# Side chain swaps in an antibody against a DUF370 protein

The target was a DUF370 domain-containing protein from Chloroflexota.

Target sequence: MDQLWLGYDGLTVRYADVAVILHYHPSLDARIIRAYGRVPTNVRTIVVTGEGVYLPSSWSIDHLRQRLRYWRGARA

Starting antibody Fv, numbered sequentially along each chain: VH: EVQLVESGGGLVQPGGSLRLSCAASGFTSRFSARHWVRQAPGKGLEWVASILLYNGNTYYADSVKGRFTISADTSKNTAYLQMNSLRAEDTAVYYCARADPGKGPGAALAYWGQGTLVTVSS VL: DIQMTQSPSSLSASVGDRVTITCRASQSIDHGLAWYQQKPGKAPKLLIYSADSLASGVPSRFSGSRSGTDFTLTISSLQPEDFATYYCQQYFDFPFTFGEGTKVEIK

Folding the sequences together gives this model.
């Protein structure tokens, strides 16, 4: 399984496609809406893909960074 | 209005098979998922399987891996649970559930069907 | 896998009582915790999501809180319709897991 769970029903992203992980900020709302269709409740973190897609996550940035580090280490 | 209706439960011998259906109506999102949760008589809730409709990814509880297969037919707005090699411990009410993809609950299970009983008895 | 340890397994209470139920996660689950109410012969009903957010249509006497990996459901003033079994559930990571349940009974 190479998918990162983002905490909203049905929403995952391939670990390999993750380029940047950012704290949520309202200045990103237009980009989130373009990717997801709305800004969901309790969004804490934004995952940016290599293609420039801004996906919301309900998880803290530290938890997402930890999952990514674990996945990268397991592939080494 | 979101509604979920399970069907396909019944009495089956150990080693047998059943296929459960979960027909859904109401709002659907491309990021929707379907979940199966079961409850043995007098026992607690156990998550069984999930399918993410957008990408088809599936997840299973260890107790059912290799025996159960979750699938969906998006044209019918229906999810399925194929249960093979059934055991007595699979006896339970099986619920279909989903989150509210357009509103606040995230992935918490806001919508549940009324359940379908599977009895595995020798 | 993430284990959810729920306590107590049962409790007796009177109408008007303040009731607290706890769940402990075996590892960090962020805010990925839900609380459900279930009455006999019925499907579970979502009460709380994201640890502390009240689900639509749920009375304000229900609340949730988080301290690290410890989560609490509180009913501030128990009503006759609140006698039920309550479950916590983590949805932070697959496999999703439930607590063992807490049966709230009339005293």
């Amino acid at each position: 399984m190479d998918q990162l769970w983002l905490g909203y029903d049905g929403l995952t992203v391939r670990y390999a496609d993750v380029a940047v992980i950012l704290h949520y900020h309202p200045s990103l709302d237009a980009r989130i809406i373009r990717a997801y269709g709305r800004v969901p409740t309790n969004v804490r973190t934004i995952v940016v893909t290599g293609e420039g897609v801004y996906l919301p996550s309900s998880w803290s940035i530290d938890h997402l960074r930890q999952r990514l580090r674990y996945w990268r280490g397991a592939r080494a | 209005e979101v509604q979920l209706v399970e069907s396909g439960g019944g009495l089956v011998q150990p080693g047998g098979s059943l296929r459960l259906s979960c027909a859904a109506s109401g709002f659907t999102s491309r990021f929707s998922a379907r979940h199966w949760v079961r409850q043995a008589p007098g026992k607690g809730l156990e998550w069984v399987a999930s399918i993410l409709l957008y990408n088809g990814n599936t997840y299973y509880a260890d107790s059912v891996k290799g025996r159960f297969t979750i699938s969906a037919d998006t044209s019918k707005n229906t999810a399925y649970l194929q249960m093979n090699s059934l055991r007595a411990e699979d006896t339970a009410v099986y619920y279909c559930a989903r989150a509210d993809p357009g509103k606040g609950p995230g992935a918490a299970l806001a919508y549940w069907g009324q359940g379908t009983l599977v009895t595995v008895s020798s | 896998d993430i284990q959810m340890t729920q306590s107590p397994s049962s409790l007796s209470a009177s109408v008007g009582d303040r009731v607290t139920i706890t769940c402990r996660a075996s590892q960090s689950i962020d805010h990925g915790l839900a609380w459900y109410q279930q009455k006999p012969g019925k499907a579970p009903k979502l009460l709380i999501y994201s640890a502390d957010s009240l689900a639509s249509g749920v009375p304000s006497r229900f609340s949730g809180s988080r301290s690290g990996t410890d989560f609490t459901l509180t009913i501030s003033s128990l009503q006759p319709e609140d006698f039920a079994t309550y479950y916590c559930q983590q949805y932070f990571d697959f496999p999703f897991t439930f607590g063992e349940g807490t049966k709230v009974e009339i005293k």

Every structure and change in binding described here was computed, and none was measured.

## The contacts with target Arg67, Asp9 and Arg38

The first variant changed VH's partner chain, swapping VL aspartate 93 to asparagine. The aspartate only grazed target Trp5 and Arg67. Computed binding went down, and no reliable pose emerged. Asparagine has a similar shape but no charge, so it may have given up an attraction to the arginine.

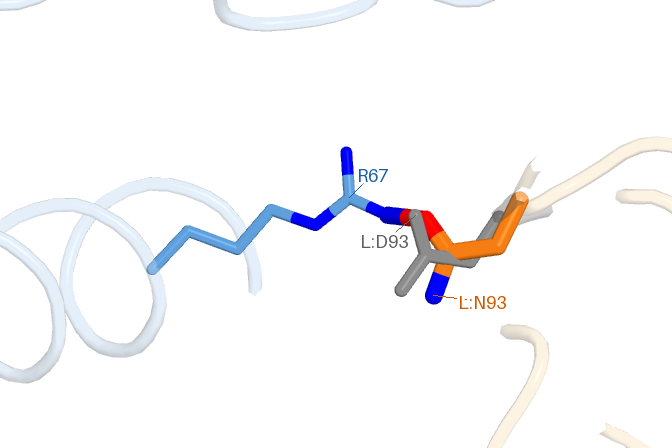
VL aspartate 93 to asparagine near target Arg67, with the old side chain gray, the new one orange and the target blue. These views use one predicted model apiece and draw its polar contacts as dashes; the text goes by what most predictions agree on, which may be fewer bonds.

VH histidine 35 to asparagine replaced a hydrogen-bond partner of target Asp9. The swap was predicted to be very harmful. Its pose was uncertain, but the shorter asparagine probably could not reach the carboxylate as well.

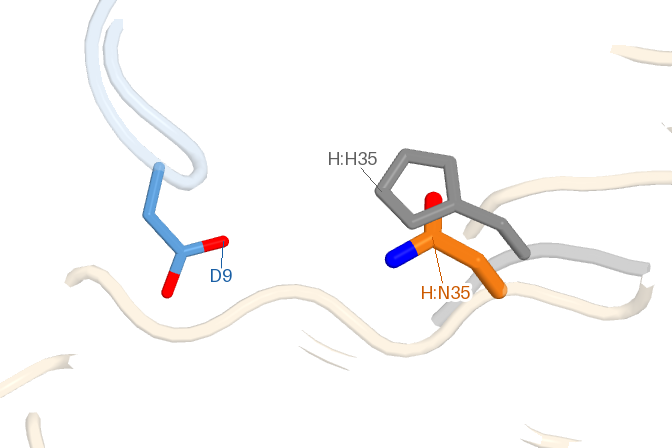
VH histidine 35 to asparagine, beside target Asp9.

VH glycine 102 to aspartate altered a residue whose backbone hydrogen-bonded to target Arg38. It underperformed in silico and could not be placed with confidence. An acid near an arginine looks attractive, but this loop may depend on backbone angles that glycine adopts most easily.

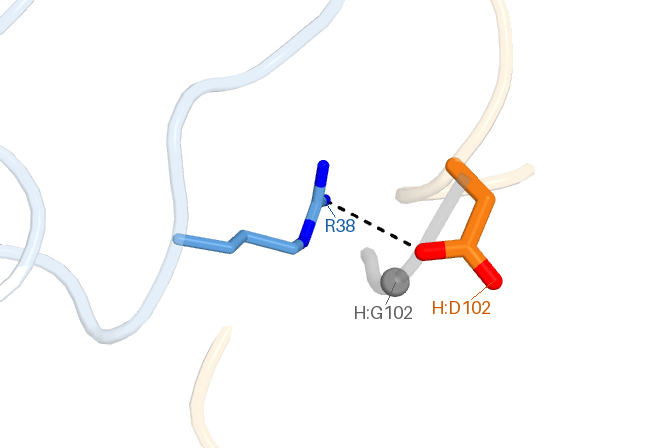
VH glycine 102 to aspartate, with target Arg38.

## CDR-L1 and CDR-H1

Next came VL aspartate 30 to threonine. The aspartate lay against target Trp59, Ser60 and His63, hydrogen-bonding to His63 and to both the backbone and side chain of Ser60. Computed binding went down sharply, leaving no dependable pose. A neutral hydroxyl was probably a poor substitute for a carboxylate in that network.

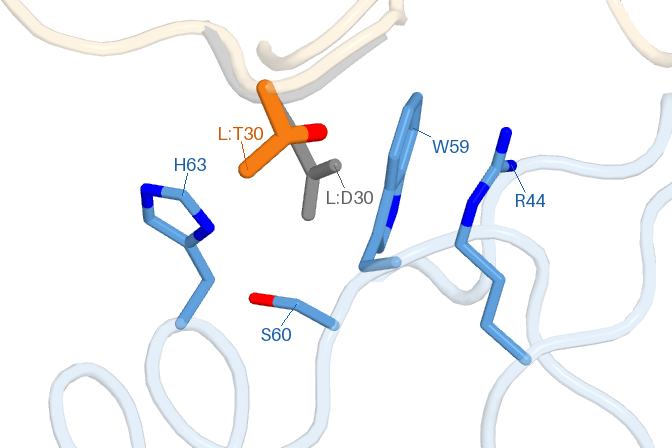
VL aspartate 30 to threonine, laid onto the parent pose beside target Arg44, Trp59, Ser60 and His63.

VH phenylalanine 31 to tyrosine added a hydroxyl to a ring resting on target Leu11 and Tyr36, at a position that also made a backbone hydrogen bond with target Gly10. In this background the swap was predicted to be harmful. Without a trustworthy pose, the contacts offered no explanation.

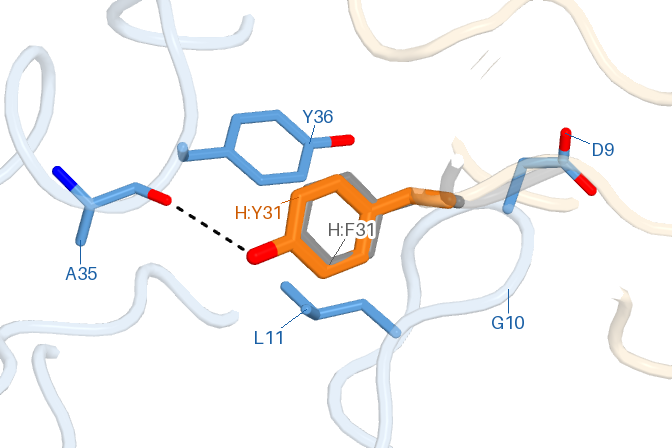
VH phenylalanine 31 to tyrosine, near target Gly10, Leu11 and Tyr36.

## Around target Trp5 and Trp59

One variant combined VH asparagine 57 to serine, VL aspartate 30 to histidine and VL tyrosine 91 to glutamate. On the target, the asparagine touched Met1, the aspartate bonded to Ser60 and His63, and the tyrosine leaned on Trp59 while its backbone bonded to Trp5. The combination badly underperformed in silico, and its pose was unresolved. Losing the acid at VL 30 or the ring at VL 91 could each have contributed.

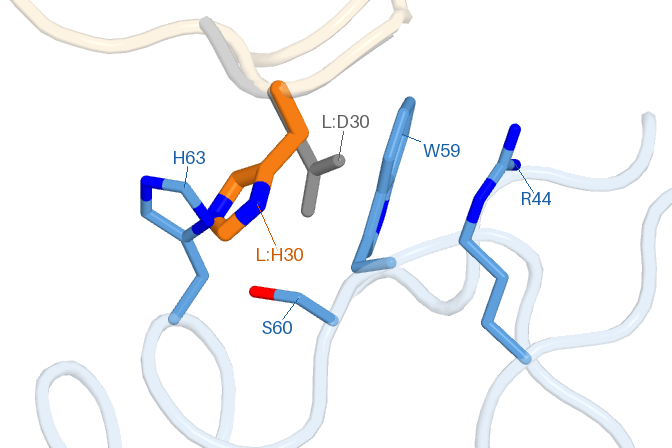
VL aspartate 30 to histidine, overlaid on the parent pose with target Arg44, Trp59, Ser60 and His63.

Another joined VH glycine 104 to leucine, VH glycine 106 to methionine and VL tyrosine 91 to isoleucine. The backbone of VH Gly104 bonded to target Thr41, VH Gly106 skimmed target Gly7, Tyr8 and Asp9, and the tyrosine met target Trp5 and Trp59. Computed binding fell a long way, with no clear pose. Crowding in CDR-H3 and lost aromatic packing were both plausible causes.

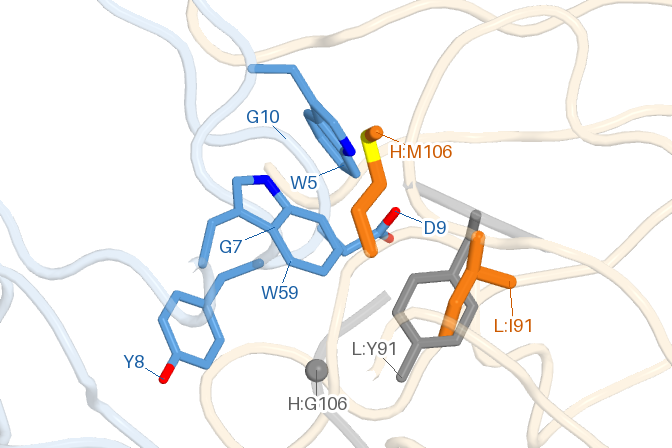
VH glycine 106 to methionine and VL tyrosine 91 to isoleucine, laid onto the parent pose near target Trp5, Tyr8, Asp9 and Trp59.

## CDR-H1 beside target Asp9

VH alanine 33 to aspartate changed a residue whose backbone hydrogen-bonded to target Asp9. This was predicted to be strongly harmful. No reliable structure resulted, but repulsion between neighboring carboxylates was a likely reason.

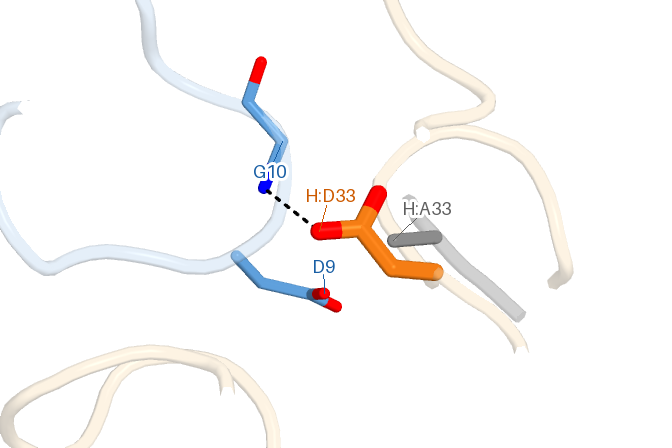
VH alanine 33 to aspartate, next to target Asp9 and Gly10.

VH alanine 33 to phenylalanine was then tried with VH asparagine 57 to arginine and VL serine 53 to isoleucine. The old residues met target Asp9, Met1 and, faintly, Asn42, respectively. The variant underperformed in silico and lacked a convincing pose. A ring may have been too bulky at VH 33, although its effect could not be separated from the other swaps.

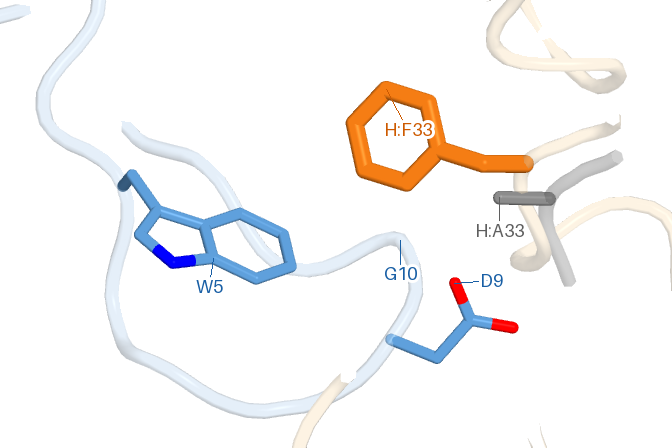
VH alanine 33 to phenylalanine, with target Trp5, Asp9 and Gly10.

## The flanks at target Tyr36 and Ser60

VH serine 29 to phenylalanine altered a position with no consistent target contact. Computed binding went up, and the variant became the parent sequence. The new ring settled against target Tyr36 and Arg38. Aromatic rings pair well with both tyrosine and the flat end of arginine, so the swap probably added packing without sacrificing a useful side chain.

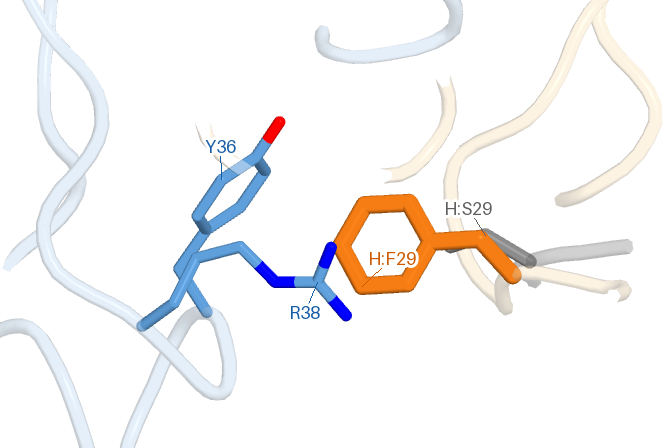
VH serine 29 to phenylalanine, beside target Tyr36 and Arg38.

VL aspartate 30 to glutamate lengthened the acid that touched target Trp59, Ser60 and His63. The swap was predicted to be helpful and was carried forward. Glutamate kept the Trp59 and Ser60 contacts but let go of His63. Elsewhere, VL Asp93 gained a salt bridge to target Arg67, and VH Asn57 came to rest on target Gln3. Hydrogen bonds from VL Ser28, Ser53 and Phe92 to target His63, Asn42 and Arg67, respectively, disappeared. Unlike threonine or histidine, glutamate preserved the negative charge, and its reach may have let the antibody sit more favorably.

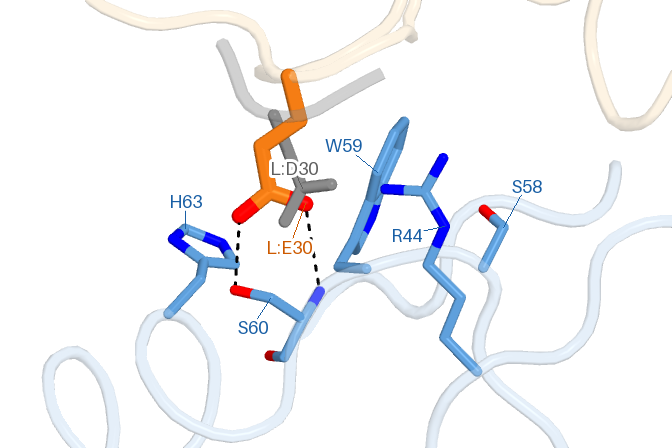
VL aspartate 30 to glutamate, among target Arg44, Trp59, Ser60 and His63.

## CDR-H3 and its neighbors

VH phenylalanine 31 to tyrosine returned, now with VH alanine 99 to glycine and VH proline 101 to asparagine. On the target, the phenylalanine lay against Leu11 and Tyr36, the alanine touched Asp9, and the proline backbone bonded to Arg38. The trio outperformed the parent sequence in silico, and all three swaps were kept.

VH Tyr31 and Asn101 retained their predecessors' contacts, while the VH Gly99 backbone now hydrogen-bonded to target Asp9. VH Ala107 gained packing against target Tyr8, but the backbones of VH Ala33 and Gly102 lost their bonds to target Asp9 and Arg38, respectively. CDR-H3 may have relaxed into a better fit. No single swap could be credited, and the tyrosine alone had lowered computed binding in the starting design.

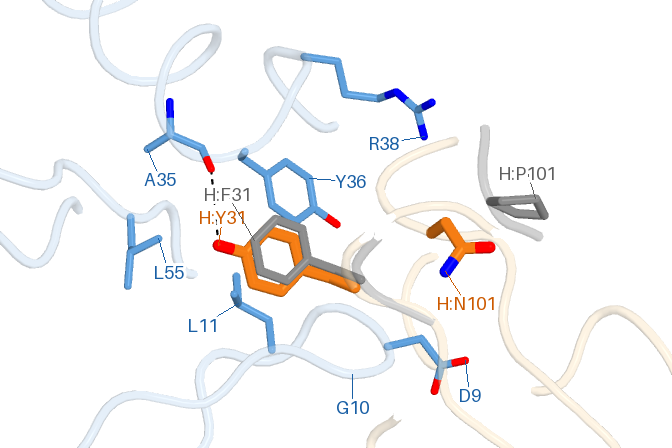
VH phenylalanine 31 to tyrosine and VH proline 101 to asparagine, with target Asp9, Leu11, Tyr36 and Arg38.

VH alanine 107 to lysine replaced a methyl group lying against target Trp5, Tyr8 and Asp9. Computed binding dropped steeply, and no credible pose was found. There was probably too little room for lysine, whatever its attraction to the nearby acid.

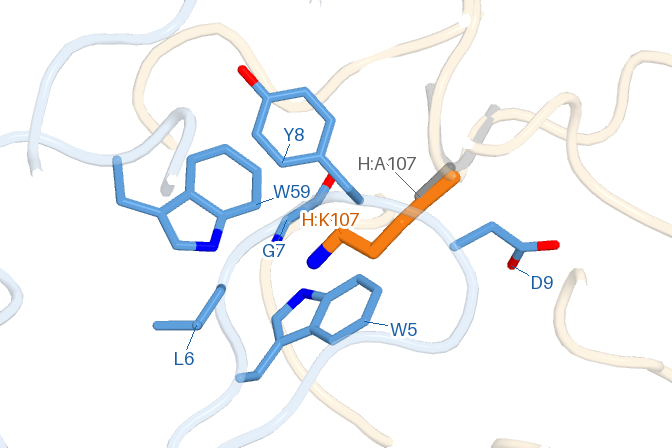
VH alanine 107 to lysine, superimposed on the parent pose near target Trp5, Tyr8 and Asp9.

## CDR-H1, CDR-H2 and the VL loops

VH phenylalanine 29 to tryptophan came together with VH alanine 33 to asparagine and VL phenylalanine 92 to valine. VH Phe29 touched target Tyr36 and Arg38, and VH Ala33 touched target Asp9. VL Phe92 covered target Trp59 and His63, with its backbone bonded to target Trp5. The set was predicted to be very harmful, and its pose remained uncertain. Extra bulk in CDR-H1, the missing VL ring or both might have been responsible.

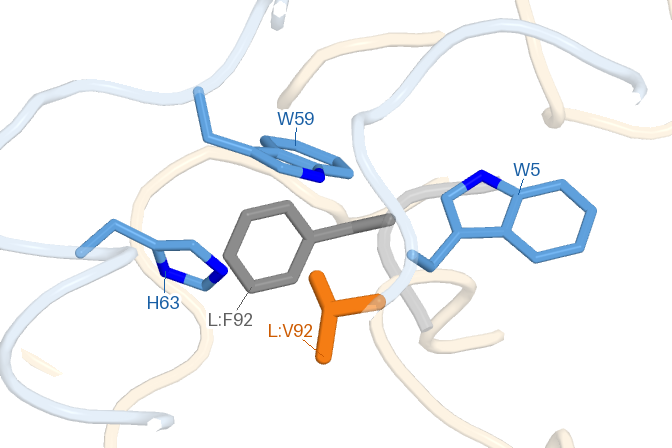
VL phenylalanine 92 to valine, with target Trp5, Trp59 and His63.

VH leucine 52 to histidine changed a side chain resting on target Gly10 and Thr12. The swap was predicted to be harmless but brought no clear gain, so leucine stayed. Histidine touched target Trp5 and Gly10, while VH Ala107 lost contact with target Tyr8. The exchange of packing seemed roughly even.

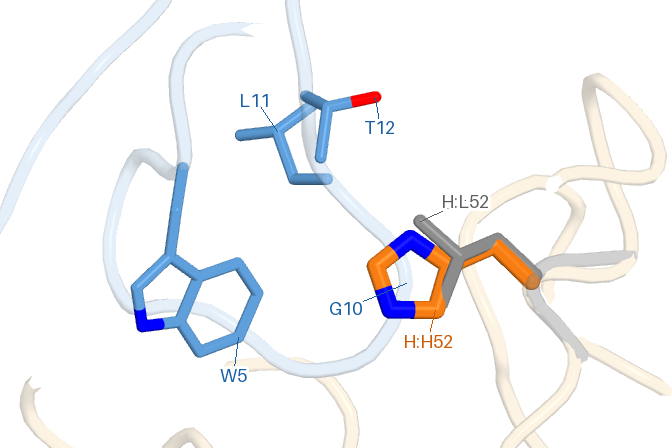
VH leucine 52 to histidine, near target Trp5, Gly10 and Thr12.

The next variant combined VH asparagine 57 to arginine, VL glutamate 30 to aspartate and VL aspartate 93 to glutamate. VH Asn57 touched and hydrogen-bonded to target Gln3. VL Glu30 held target Trp59 and Ser60 and by now had a salt bridge to target Arg44, while VL Asp93 paired with target Arg67. In silico, the variant underperformed by a wide margin.

VH Arg57 still touched target Gln3 and formed a salt bridge with target Asp2, and VL Glu93 kept the Arg67 pairing. VL Asp30 regained target His63 but lost Arg44. Other hydrogen bonds appeared, while those from the VH Lys103 and VL Phe92 backbones to target Thr41 and Trp5 vanished. Shortening the acid at VL 30 may have contributed, but the contacts did not explain so large a drop.

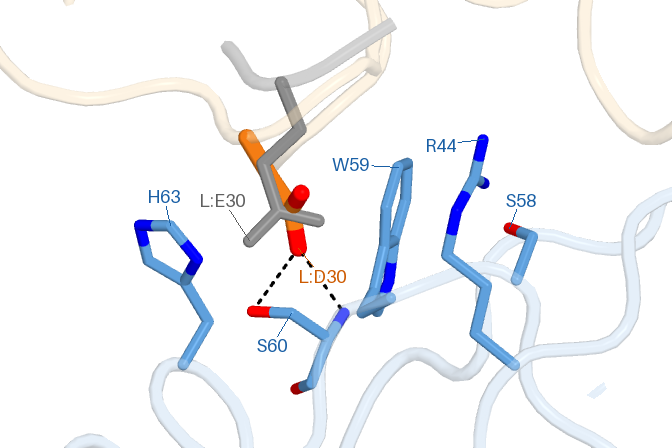
VL glutamate 30 to aspartate, beside target Arg44, Trp59, Ser60 and His63.

## Along target Tyr36 to Thr41

VH tyrosine 31 to methionine was combined with VH glycine 104 to leucine and VH alanine 107 to valine. On the target, the tyrosine met Leu11 and Tyr36, the glycine backbone bonded to Thr41, and the alanine sat against Trp5, Tyr8 and Asp9. Computed binding went down heavily, with no reliable pose. Enlarging small CDR-H3 residues was again a plausible cause, though so was losing the ring.

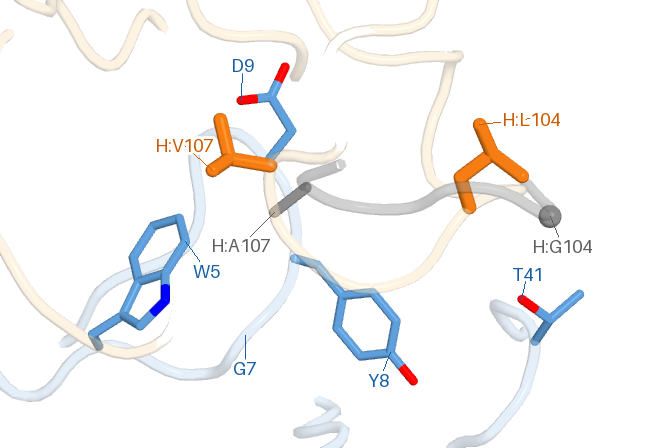
VH alanine 107 to valine and VH glycine 104 to leucine, with target Trp5, Tyr8, Asp9 and Thr41.

VH asparagine 101 to leucine replaced a residue whose backbone hydrogen-bonded to target Arg38. It was predicted to be severely harmful. The leucine backbone bonded to target Tyr36 instead, VH Phe29 came away from Arg38, and VH Lys103 lost its bond to target Thr41. The hydrophobic side chain probably shifted the loop and disturbed its neighbors.

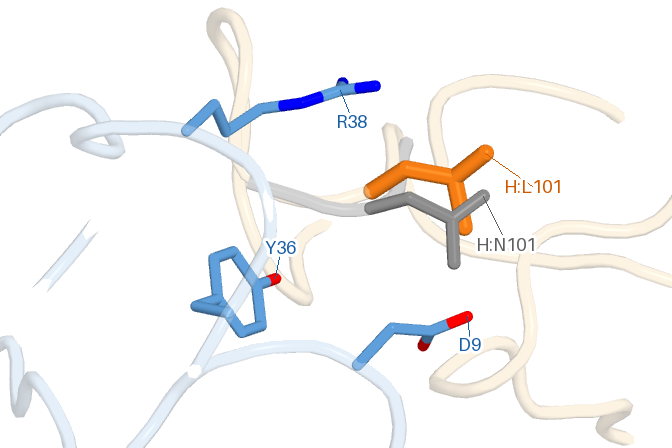
VH asparagine 101 to leucine, near target Asp9, Tyr36 and Arg38.

## The whole interface

The best design carried VH serine 29 to phenylalanine, phenylalanine 31 to tyrosine, alanine 99 to glycine and proline 101 to asparagine, plus VL aspartate 30 to glutamate. It far outperformed the starting design in silico, with a confidently predicted interface.

Final sequence: VH: EVQLVESGGGLVQPGGSLRLSCAASGFTFRYSARHWVRQAPGKGLEWVASILLYNGNTYYADSVKGRFTISADTSKNTAYLQMNSLRAEDTAVYYCARGDNGKGPGAALAYWGQGTLVTVSS VL: DIQMTQSPSSLSASVGDRVTITCRASQSIEHGLAWYQQKPGKAPKLLIYSADSLASGVPSRFSGSRSGTDFTLTISSLQPEDFATYYCQQYFDFPFTFGEGTKVEIK

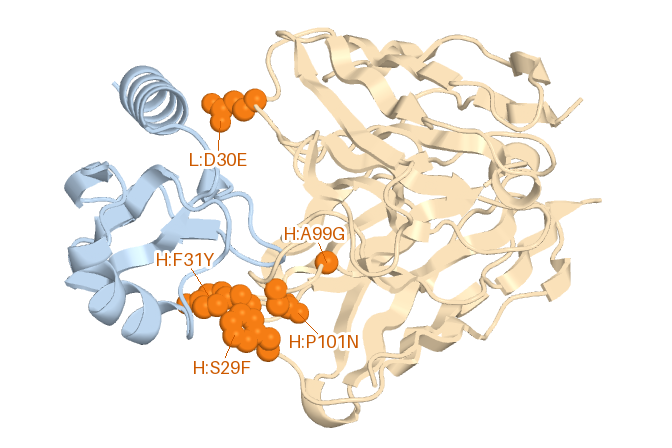
The final complex, with the target pale blue, the binder pale orange and side chains that differ from the start as orange spheres.

The predictions favored a close fit around target Asp9, with histidine at VH 35 as a hydrogen-bond partner and small residues at VH 33, 99 and 107. Aromatic rings at VH 29 and 31 covered target Tyr36 and its neighbors, while those at VL 91, 92, 94 and 96 gathered around target Trp5 and Trp59. CDR-H3 held target Tyr36, Arg38 and Thr41 largely through its backbone, with asparagine at VH 101 and glycines at VH 102 and 104. Acids suited the VL side: glutamate at VL 30 for target Ser60 and Arg44, and aspartate at VL 93 for target Arg67.

The same predictions argued against neutralizing those acids, placing another acid beside target Asp9, putting leucine at VH 101 or enlarging the small CDR-H3 residues. Removing interface rings also looked risky, although it was only tried alongside other swaps.